A nanobody against Darcynin 2

How do you hold on to a patch of protein that offers few charges to pair with? That is the problem posed by our site on Darcynin 2, from a Rhodospirillaceae bacterium. It runs from a helix through a loop onto neighbouring strands, mixing small and nonpolar side chains with backbone groups that must give up water when covered. Every structure and every effect on binding described here is a computed prediction, with no measurement behind it.

Here is the target: MTDEPVTVAVVELKVEPTYLQLSREERAAHWLALQEIIAAHPKVGVVWHDADALSGECSDFVICHFQTLFDYHCMWEEIKDGPLFMTPYFNITRVLLGMENAFVAYDEKIGIEVGQPA

And here is the starting nanobody: QVQLVESGGGSVQAGGSLRLSCAASGQTSSIYSMGWFRQAPGKEREGVAALNKRYGVTYYADSVKGRFTVSLDNAKNTVYLQMNSLKPEDTALYYCAAAKRNYIGTLIPSLWDYWGQGTQVTVSA

Predicted structure:
């Protein structure tokens, strides 16, 4: 269970113009509420990235680390039940999934010693 | 480099309280989160309670919610764990940990970068 490789999701978001029309105070309140939801799911490690000034394709992306898909799913269900996604103020536009160090885990499963550098 | 030193462990009867301290030194401006993990004999290390210093968010494992409180003294770079209503199943080696990346709230051990040597907590029935 806890020895499974960590899975990484890169979640690309696009902000709606209606969110940008909110006051800074209103946007700060939404951010605070989101932080509380994420903190209630500590089996998912989340780093939020502001991409709007750097990317033409997404306004933000979120990197999520987790060991089970169910933990990741439960966090996102709660986030999507809230106003940021129900209004919506944000939409998920793409998700990339990968397993961190999966090659090493596979080698161990089939009995290959993980090598030292030559 | 960040060094973490725990203190405050000991033995207590069930229902009692203990307060753990962890002082951070070195390049402490490089860390975003501090927290507590524990490991009982024969079990895997598990997250207990932590906080994100940047956002001020605290978070807890389900097994300790309502009984344990994590707090930070920024001036001393010291994180505390107040443990109330202790149970025998809380018996473990408690580790202080710190993370360099700005995770909003995670107790996944592999995402934490710095670790103390641990302080023993023993709760007798």
């Amino acid at each position: 269970m806890t020895d499974e490789p960590v899975t990484v999701a890169v979640v690309e978001l696009k902000v709606e113009p209606t969110y940008l029309q909110l006051s800074r105070e209103e946007r700060a309140a939404h951010w605070l509420a989101l932080q509380e939801i994420i903190a209630a799911h500590p089996k998912v490690g989340v780093v939020w990235h502001d991409a709007d000034a750097l990317s033409g394709e997404c306004s933000d992306f979120v990197i999520c680390h987790f060991q089970t898909l169910f933990d990741y799913h439960c966090m996102w269900e709660e986030i999507k039940d809230g106003p940021l996604f129900m209004t919506p103020y944000f939409n998920i536009t793409r998700v990339l999934l990968g397993m961190e160090n999966a090659f090493v885990a596979y080698d161990e499963k089939i009995g290959i010693e993980v090598g030292q550098p030559a | 480099q960040v060094q973490l030193v725990e203190s405050g462990g000991g033995s207590v009867q069930a229902g009692g309280s203990l307060r753990l301290s962890c002082a951070a030194s070195g390049q402490t401006s490089s860390i975003y989160s501090m927290g507590w993990f524990r490991q009982a004999p024969g079990k895997e290390r598990e997250g207990v309670a932590a906080l994100n210093k940047r956002y001020g968010v605290t978070y807890y494992a389900d097994s300790v919610k309502g009984r344990f409180t994590v707090s930070l003294d920024n001036a001393k770079n010291t994180v505390y764990l107040q443990m109330n209503s202790l149970k025998p199943e809380d018996t473990a080696l408690y580790y202080c940990a710190a993370a360099k990346r700005n995770y909003i709230g995670t107790l996944i051990p592999s995402l934490w970068d710095y670790w103390g040597q641990g302080t023993q907590v023993t709760v007798s029935a």

Residues are numbered sequentially along each chain, without an antibody numbering scheme. At the outset, the binder's CDR2 lays Tyr55, Val57 and Tyr59 along the target's helix, from Trp31 to Ala39. CDR3 reaches the helix, the loop around Pro42 and the strands carrying Val46 and His65. Mutations are always in the binder, and each step is built on the current lead and compared with it.

Step 1. V57L+Y103T gives a much poorer predicted binder. In the lead, Val57 rests against the target's Gln35, while Tyr103 spreads across Gly45, Val47 and His65. The variant cannot be placed reliably, so we have no new contacts to inspect. Threonine is probably too small to cover that strand surface, but the longer leucine could also be responsible.

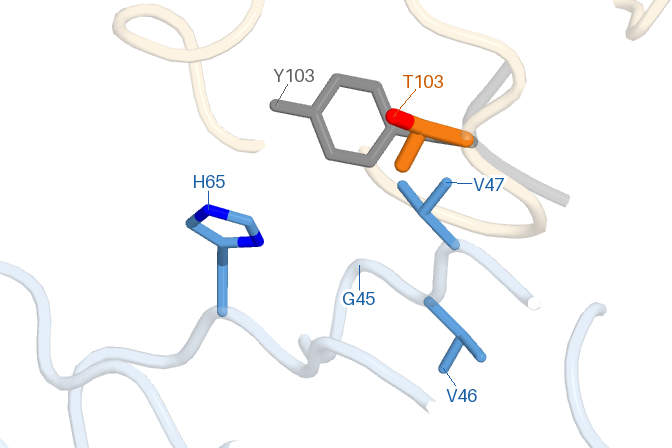
Y103T beside the target's Gly45, Val46, Val47 and His65, with the old side chain gray, the new one orange and target residues blue. In every panel, a dashed line is a polar contact in that particular model; the text follows the consensus of the predictions, so the two can differ.

Step 2. With I104L+T106S, we get a far poorer predicted binder. Ile104 normally touches the target's Trp31, Gln35 and Ile38 and makes a backbone hydrogen bond with Val46. Thr106 lies against Gly45 and hydrogen bonds to the Pro42 backbone. No dependable complex emerges for the variant. Both mutations look conservative, yet both remove branching next to the backbone, which may help shape this loop.

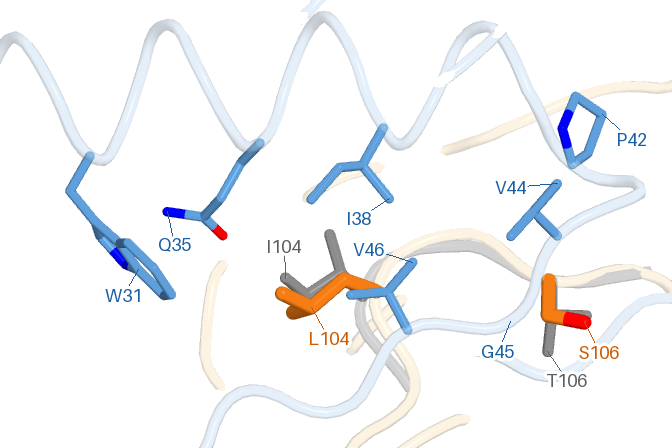
I104L+T106S among the target's Trp31, Gln35, Ile38, Pro42, Val44, Gly45 and Val46.

Step 3. G105S makes a better predicted binder and becomes the current lead. Glycine only grazed the end of the target's helix and the following loop, whereas serine hydrogen bonds to the backbone of Ile38. Its neighbours adjust: the binder's Tyr59 gains Pro42 and Ile108 gains His65 and Phe66, while Thr106 lets go of Pro42 and Gly45. The gain belongs to this one mutation, plausibly because a small hydroxyl can satisfy a backbone group at the helix end.

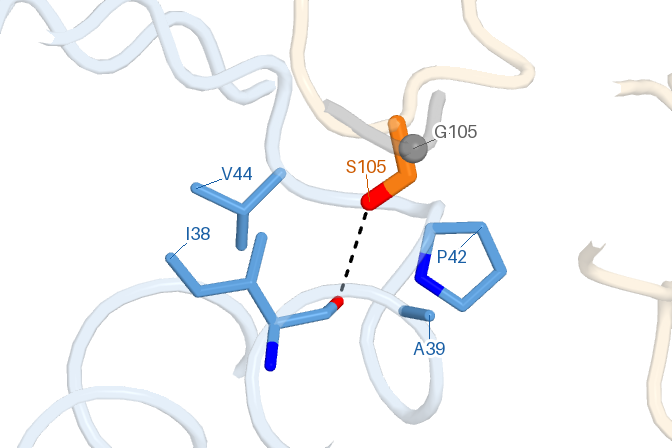
G105S next to the target's Ile38, Ala39, Pro42 and Val44.

Step 4. Y103S+S105D+L107G is a much poorer predicted binder. It removes the ring over the target's strands, puts a charge where serine bonded to Ile38, and strips away the side chain lying on Pro42. The variant's position is too uncertain to read, and any of these changes could be costly.

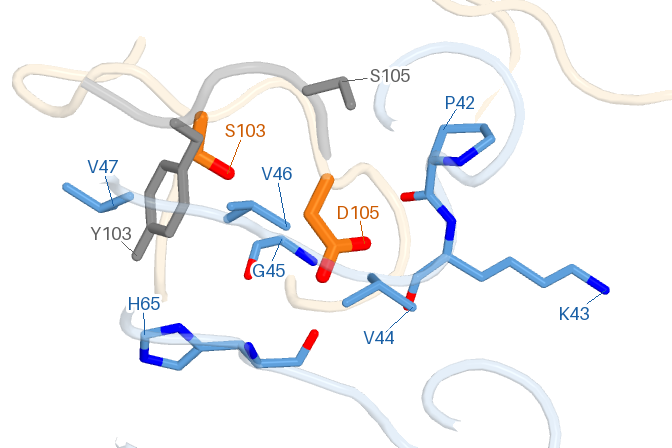
S105D and Y103S, with the variant overlaid on the earlier design's pose, near the target's Pro42 to Val47 and His65.

Step 5. R54G+L107F is neither a better nor a poorer predicted binder, so the lead stays. Position 54 has no lasting contact with the target as arginine or as glycine. Phe107 does what leucine did, covering the target's Pro42 and keeping the backbone hydrogen bond to it. Either hydrophobic side chain seems acceptable there.

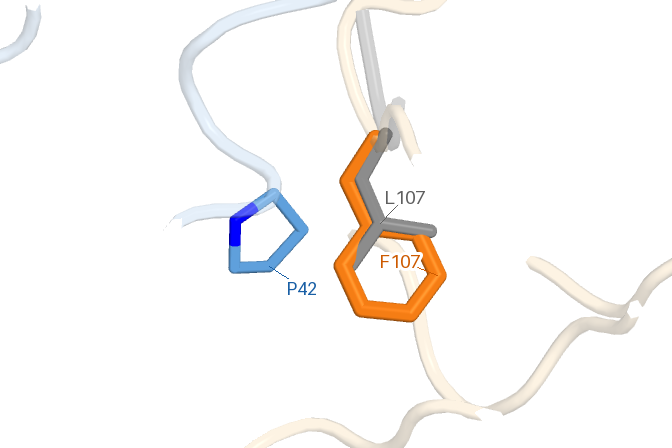
L107F beside the target's Pro42.

Step 6. A99L+L107F+P109R yields a better predicted binder, and all three mutations are carried forward. Position 99 stays off the target, and Phe107 again preserves the Pro42 contacts. Where proline had no regular partner, Arg109 forms a salt bridge with the target's Asp3. The binder's Tyr103 also gains contact with Val46 and a hydrogen bond to His65. The charge pair is a tempting explanation, but replacing proline or enlarging residue 99 could equally have reshaped the loop.

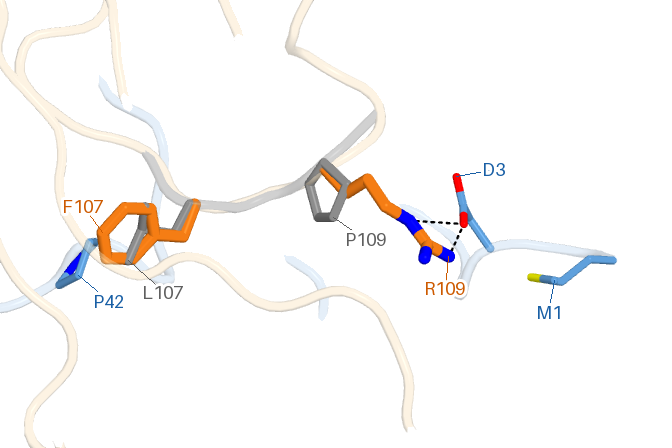
L107F and P109R with the target's Met1, Asp3 and Pro42.

Step 7. Y55Q+I104L+F107Y produces a far poorer predicted binder. Tyr55 leaned on the target's Trp31 and Gln35; glutamine trades that packing for a hydrogen bond to Trp31. Leu104 retains Ile38 and the backbone bond to Val46 but loses Trp31, while Tyr107 keeps phenylalanine's contacts. Leaving the large tryptophan ring less covered is a likely cost, though no mutation is isolated.

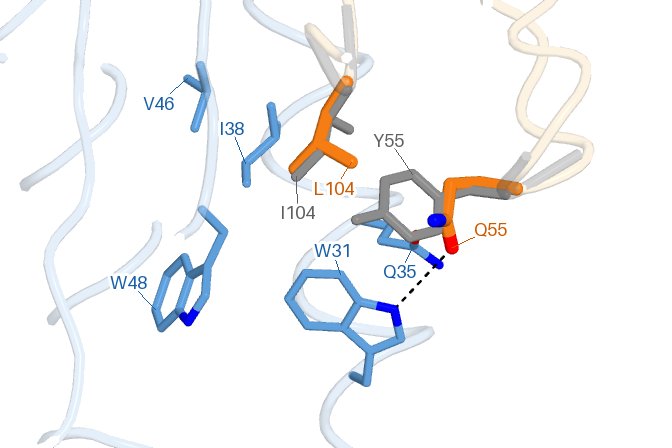
I104L and Y55Q near the target's Trp31, Gln35, Ile38, Val46 and Trp48.

Step 8. From V57L+Y59F+S105P comes a much poorer predicted binder, with no trustworthy placement. In the lead, these positions meet the target's Gln35, Ala39 and Pro42, and the Ile38 backbone. Proline has neither serine's hydroxyl nor a backbone NH, making it a natural suspect, but the CDR2 mutations may contribute.

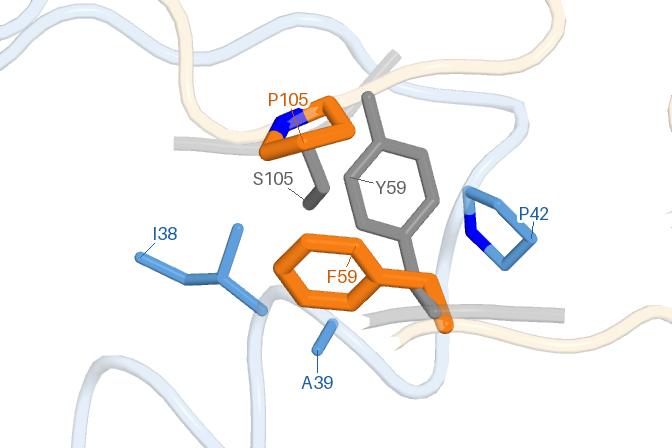
S105P and Y59F beside the target's Ile38, Ala39 and Pro42.

Step 9. T58A+N102V+S110T results in a far poorer predicted binder. These positions only skirt the target. Residue 58 loses a faint contact with Ala39, residue 102 still brushes Val46 and Val47, and residue 110 slips from Asp3 while staying near Val6. Such small differences do not explain so large a loss.

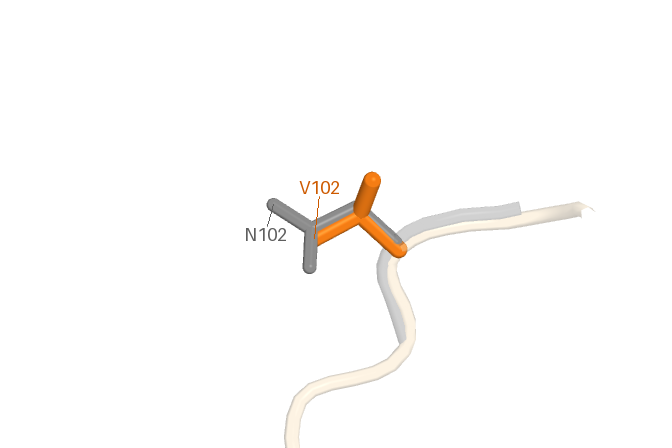
N102V, with no target residue close enough to be drawn.

Step 10. T58R+F107Y is a poorer predicted binder. Arg58 loses threonine's glancing contact with the target's Ala39. Tyr107 holds Pro42 as phenylalanine did, and the binder's Ser105 now touches Pro42 too. The contacts offer no clear reason for the decline.

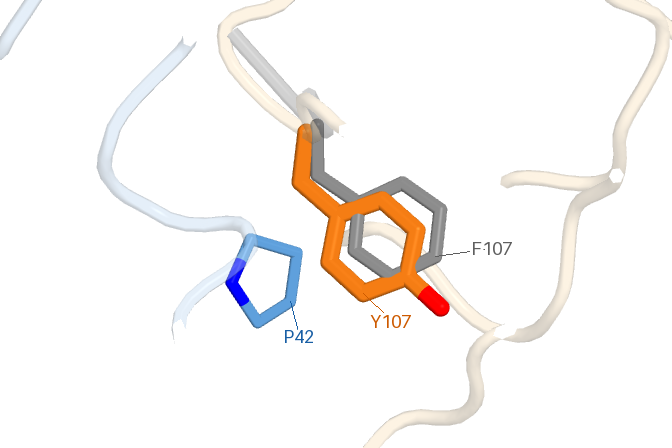
F107Y next to the target's Pro42.

Step 11. Y103R+R109N leaves us with a much poorer predicted binder, whose position on the target is unresolved. The mutations remove both the Asp3 salt bridge and the tyrosine that covers Gly45 to Val47 and bonds to His65. A flexible, charged arginine is probably an awkward substitute for a ring on this mostly nonpolar surface.

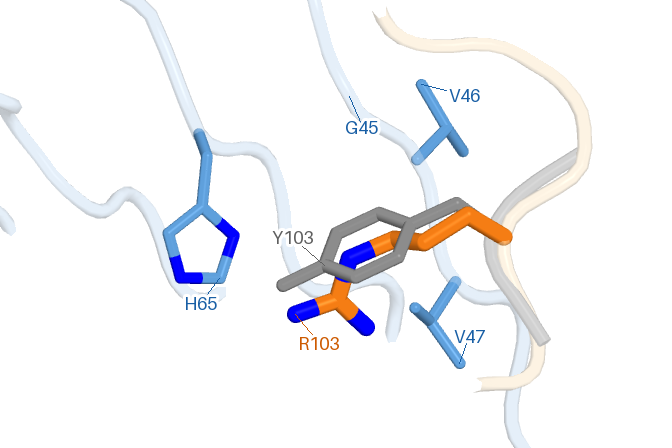
Y103R by the target's Gly45, Val46, Val47 and His65.

Step 12. Y103L+I104T also gives a far poorer predicted binder. Of tyrosine's partners, Leu103 keeps only the target's Val47. Thr104 retains Ile38 and the backbone pairing with Val46, and adds hydrogen bonds to Gln35 and the Val46 backbone, but loses Trp31. Elsewhere, the binder's Ser105 gains Ala39 and Val57 leaves Gln35. Extra hydrogen bonds apparently do not repay the lost nonpolar coverage.

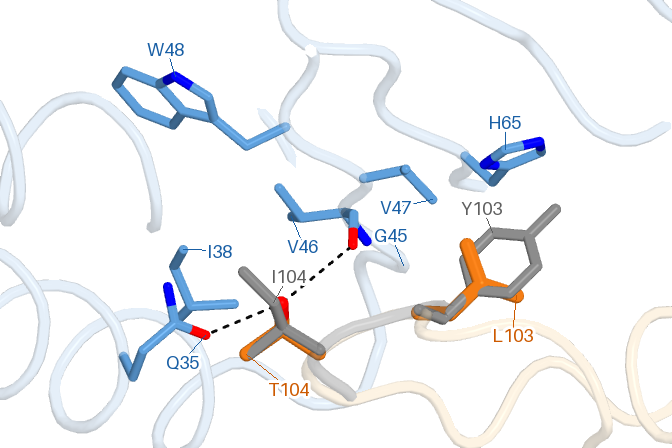
I104T+Y103L among the target's Gln35, Ile38, Gly45 to Trp48, and His65.

Step 13. F107Y+S110I makes a much poorer predicted binder, and no credible complex is found. In the lead, Phe107 sits on the target's Pro42, and Ser110 just reaches Asp3 and Val6. Every variant with Tyr107 has fared worse, but always with other mutations, so we cannot separate its hydroxyl from the bulk added at 110.

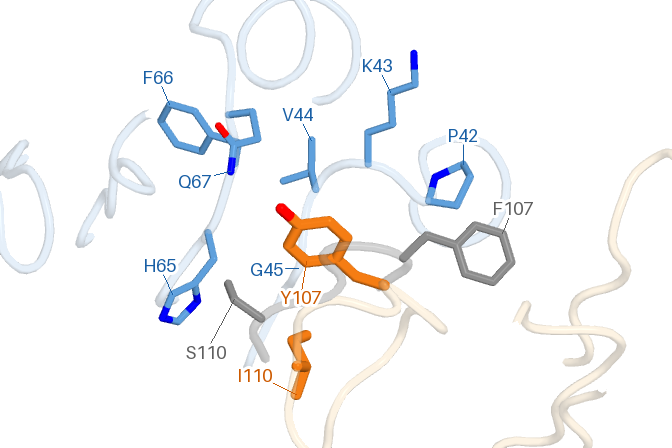
F107Y+S110I near the target's Pro42 to Gly45 and His65 to Gln67.

Step 14. V57H on its own gives a far poorer predicted binder. Valine nestled against the target's Gln35, whereas histidine meets Ala39, a helical turn away. Both leucine variants at 57 also did badly, which suggests that this spot suits a compact side chain.

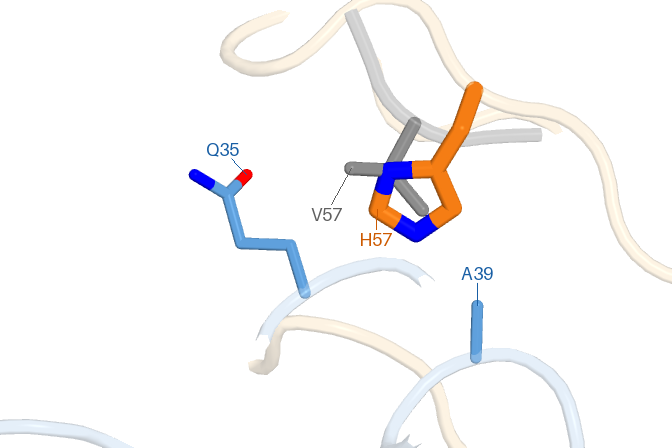
V57H beside the target's Gln35 and Ala39.

Step 15. Y59V is a poorer predicted binder. Tyrosine spans the target's Ala39 and Pro42, while valine reaches only Pro42. Here the ring's length seems useful for bridging helix and loop.

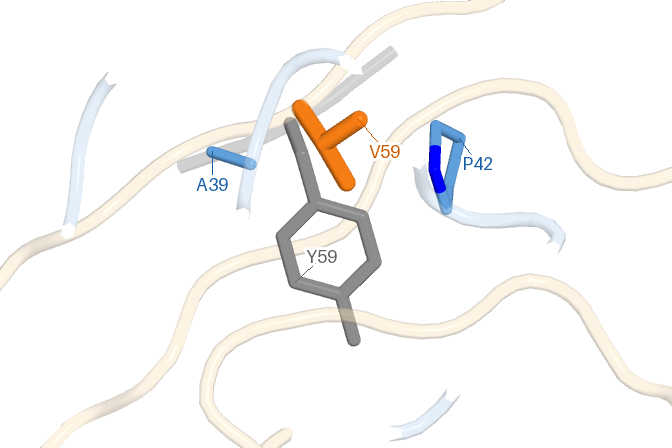
Y59V beside the target's Ala39 and Pro42.

Step 16. R101E+L111V gives a better predicted binder and takes over as the current lead. Arg101 had no persistent contact, but Glu101 lies against the target's Val47, and Val111 keeps leucine's contact with His65. The binder's Ser105 adds a backbone hydrogen bond with Val46, while Ile108 exchanges Lys43 for Val6. Glutamate finds no salt bridge, so the benefit may come from a better seated CDR3, with neither mutation credited alone.

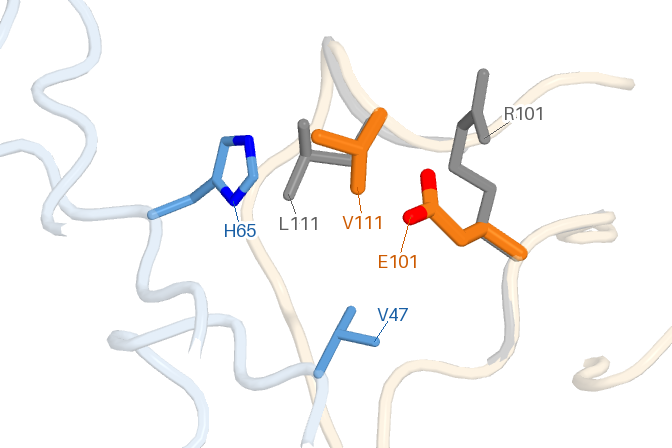
R101E+L111V with the target's Val47 and His65.

That lead is the best design overall. It carries A99L+R101E+G105S+L107F+P109R+L111V and is a far better predicted binder than the start, with a confidently modelled interface. One caution: the Arg109 salt bridge is not among its final contacts, and the binder's framework Glu44 sits near the target's Asp3, a pairing of like charges.

The final sequence is: QVQLVESGGGSVQAGGSLRLSCAASGQTSSIYSMGWFRQAPGKEREGVAALNKRYGVTYYADSVKGRFTVSLDNAKNTVYLQMNSLKPEDTALYYCAALKENYISTFIRSVWDYWGQGTQVTVSA

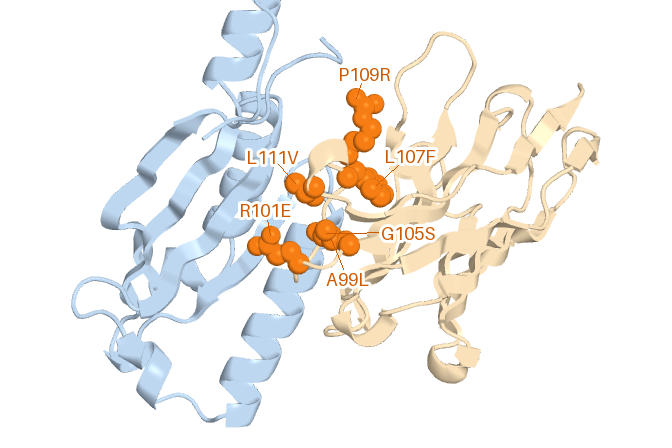
The whole final complex, with the target pale blue, the binder pale orange and side chains that differ from the start as orange spheres.

So what does this target want? The predictions favor nonpolar coverage supported by hydrogen bonds to its backbone. Along the helix, they favor a compact valine at binder position 57 against Gln35, and tyrosine at 59 across Ala39 and Pro42. At 105 they favor serine, small enough to fit and able to bond to Ile38. Tyr55 and Ile104 over Trp31, and Tyr103 over the strands and His65, also appear to carry the interface, although they were changed only in combinations. Leucine or phenylalanine suits 107, and aliphatic side chains at 108 and 111 cover His65.

The predictions argue against enlarging 57, shrinking 59, replacing the ring at 103, or trading the packing on Trp31 for polar contacts. With less certainty, they disfavor proline or aspartate at 105, tyrosine at 107, and casual changes at rim positions such as 58 and 110, which may matter more than their faint contacts suggest.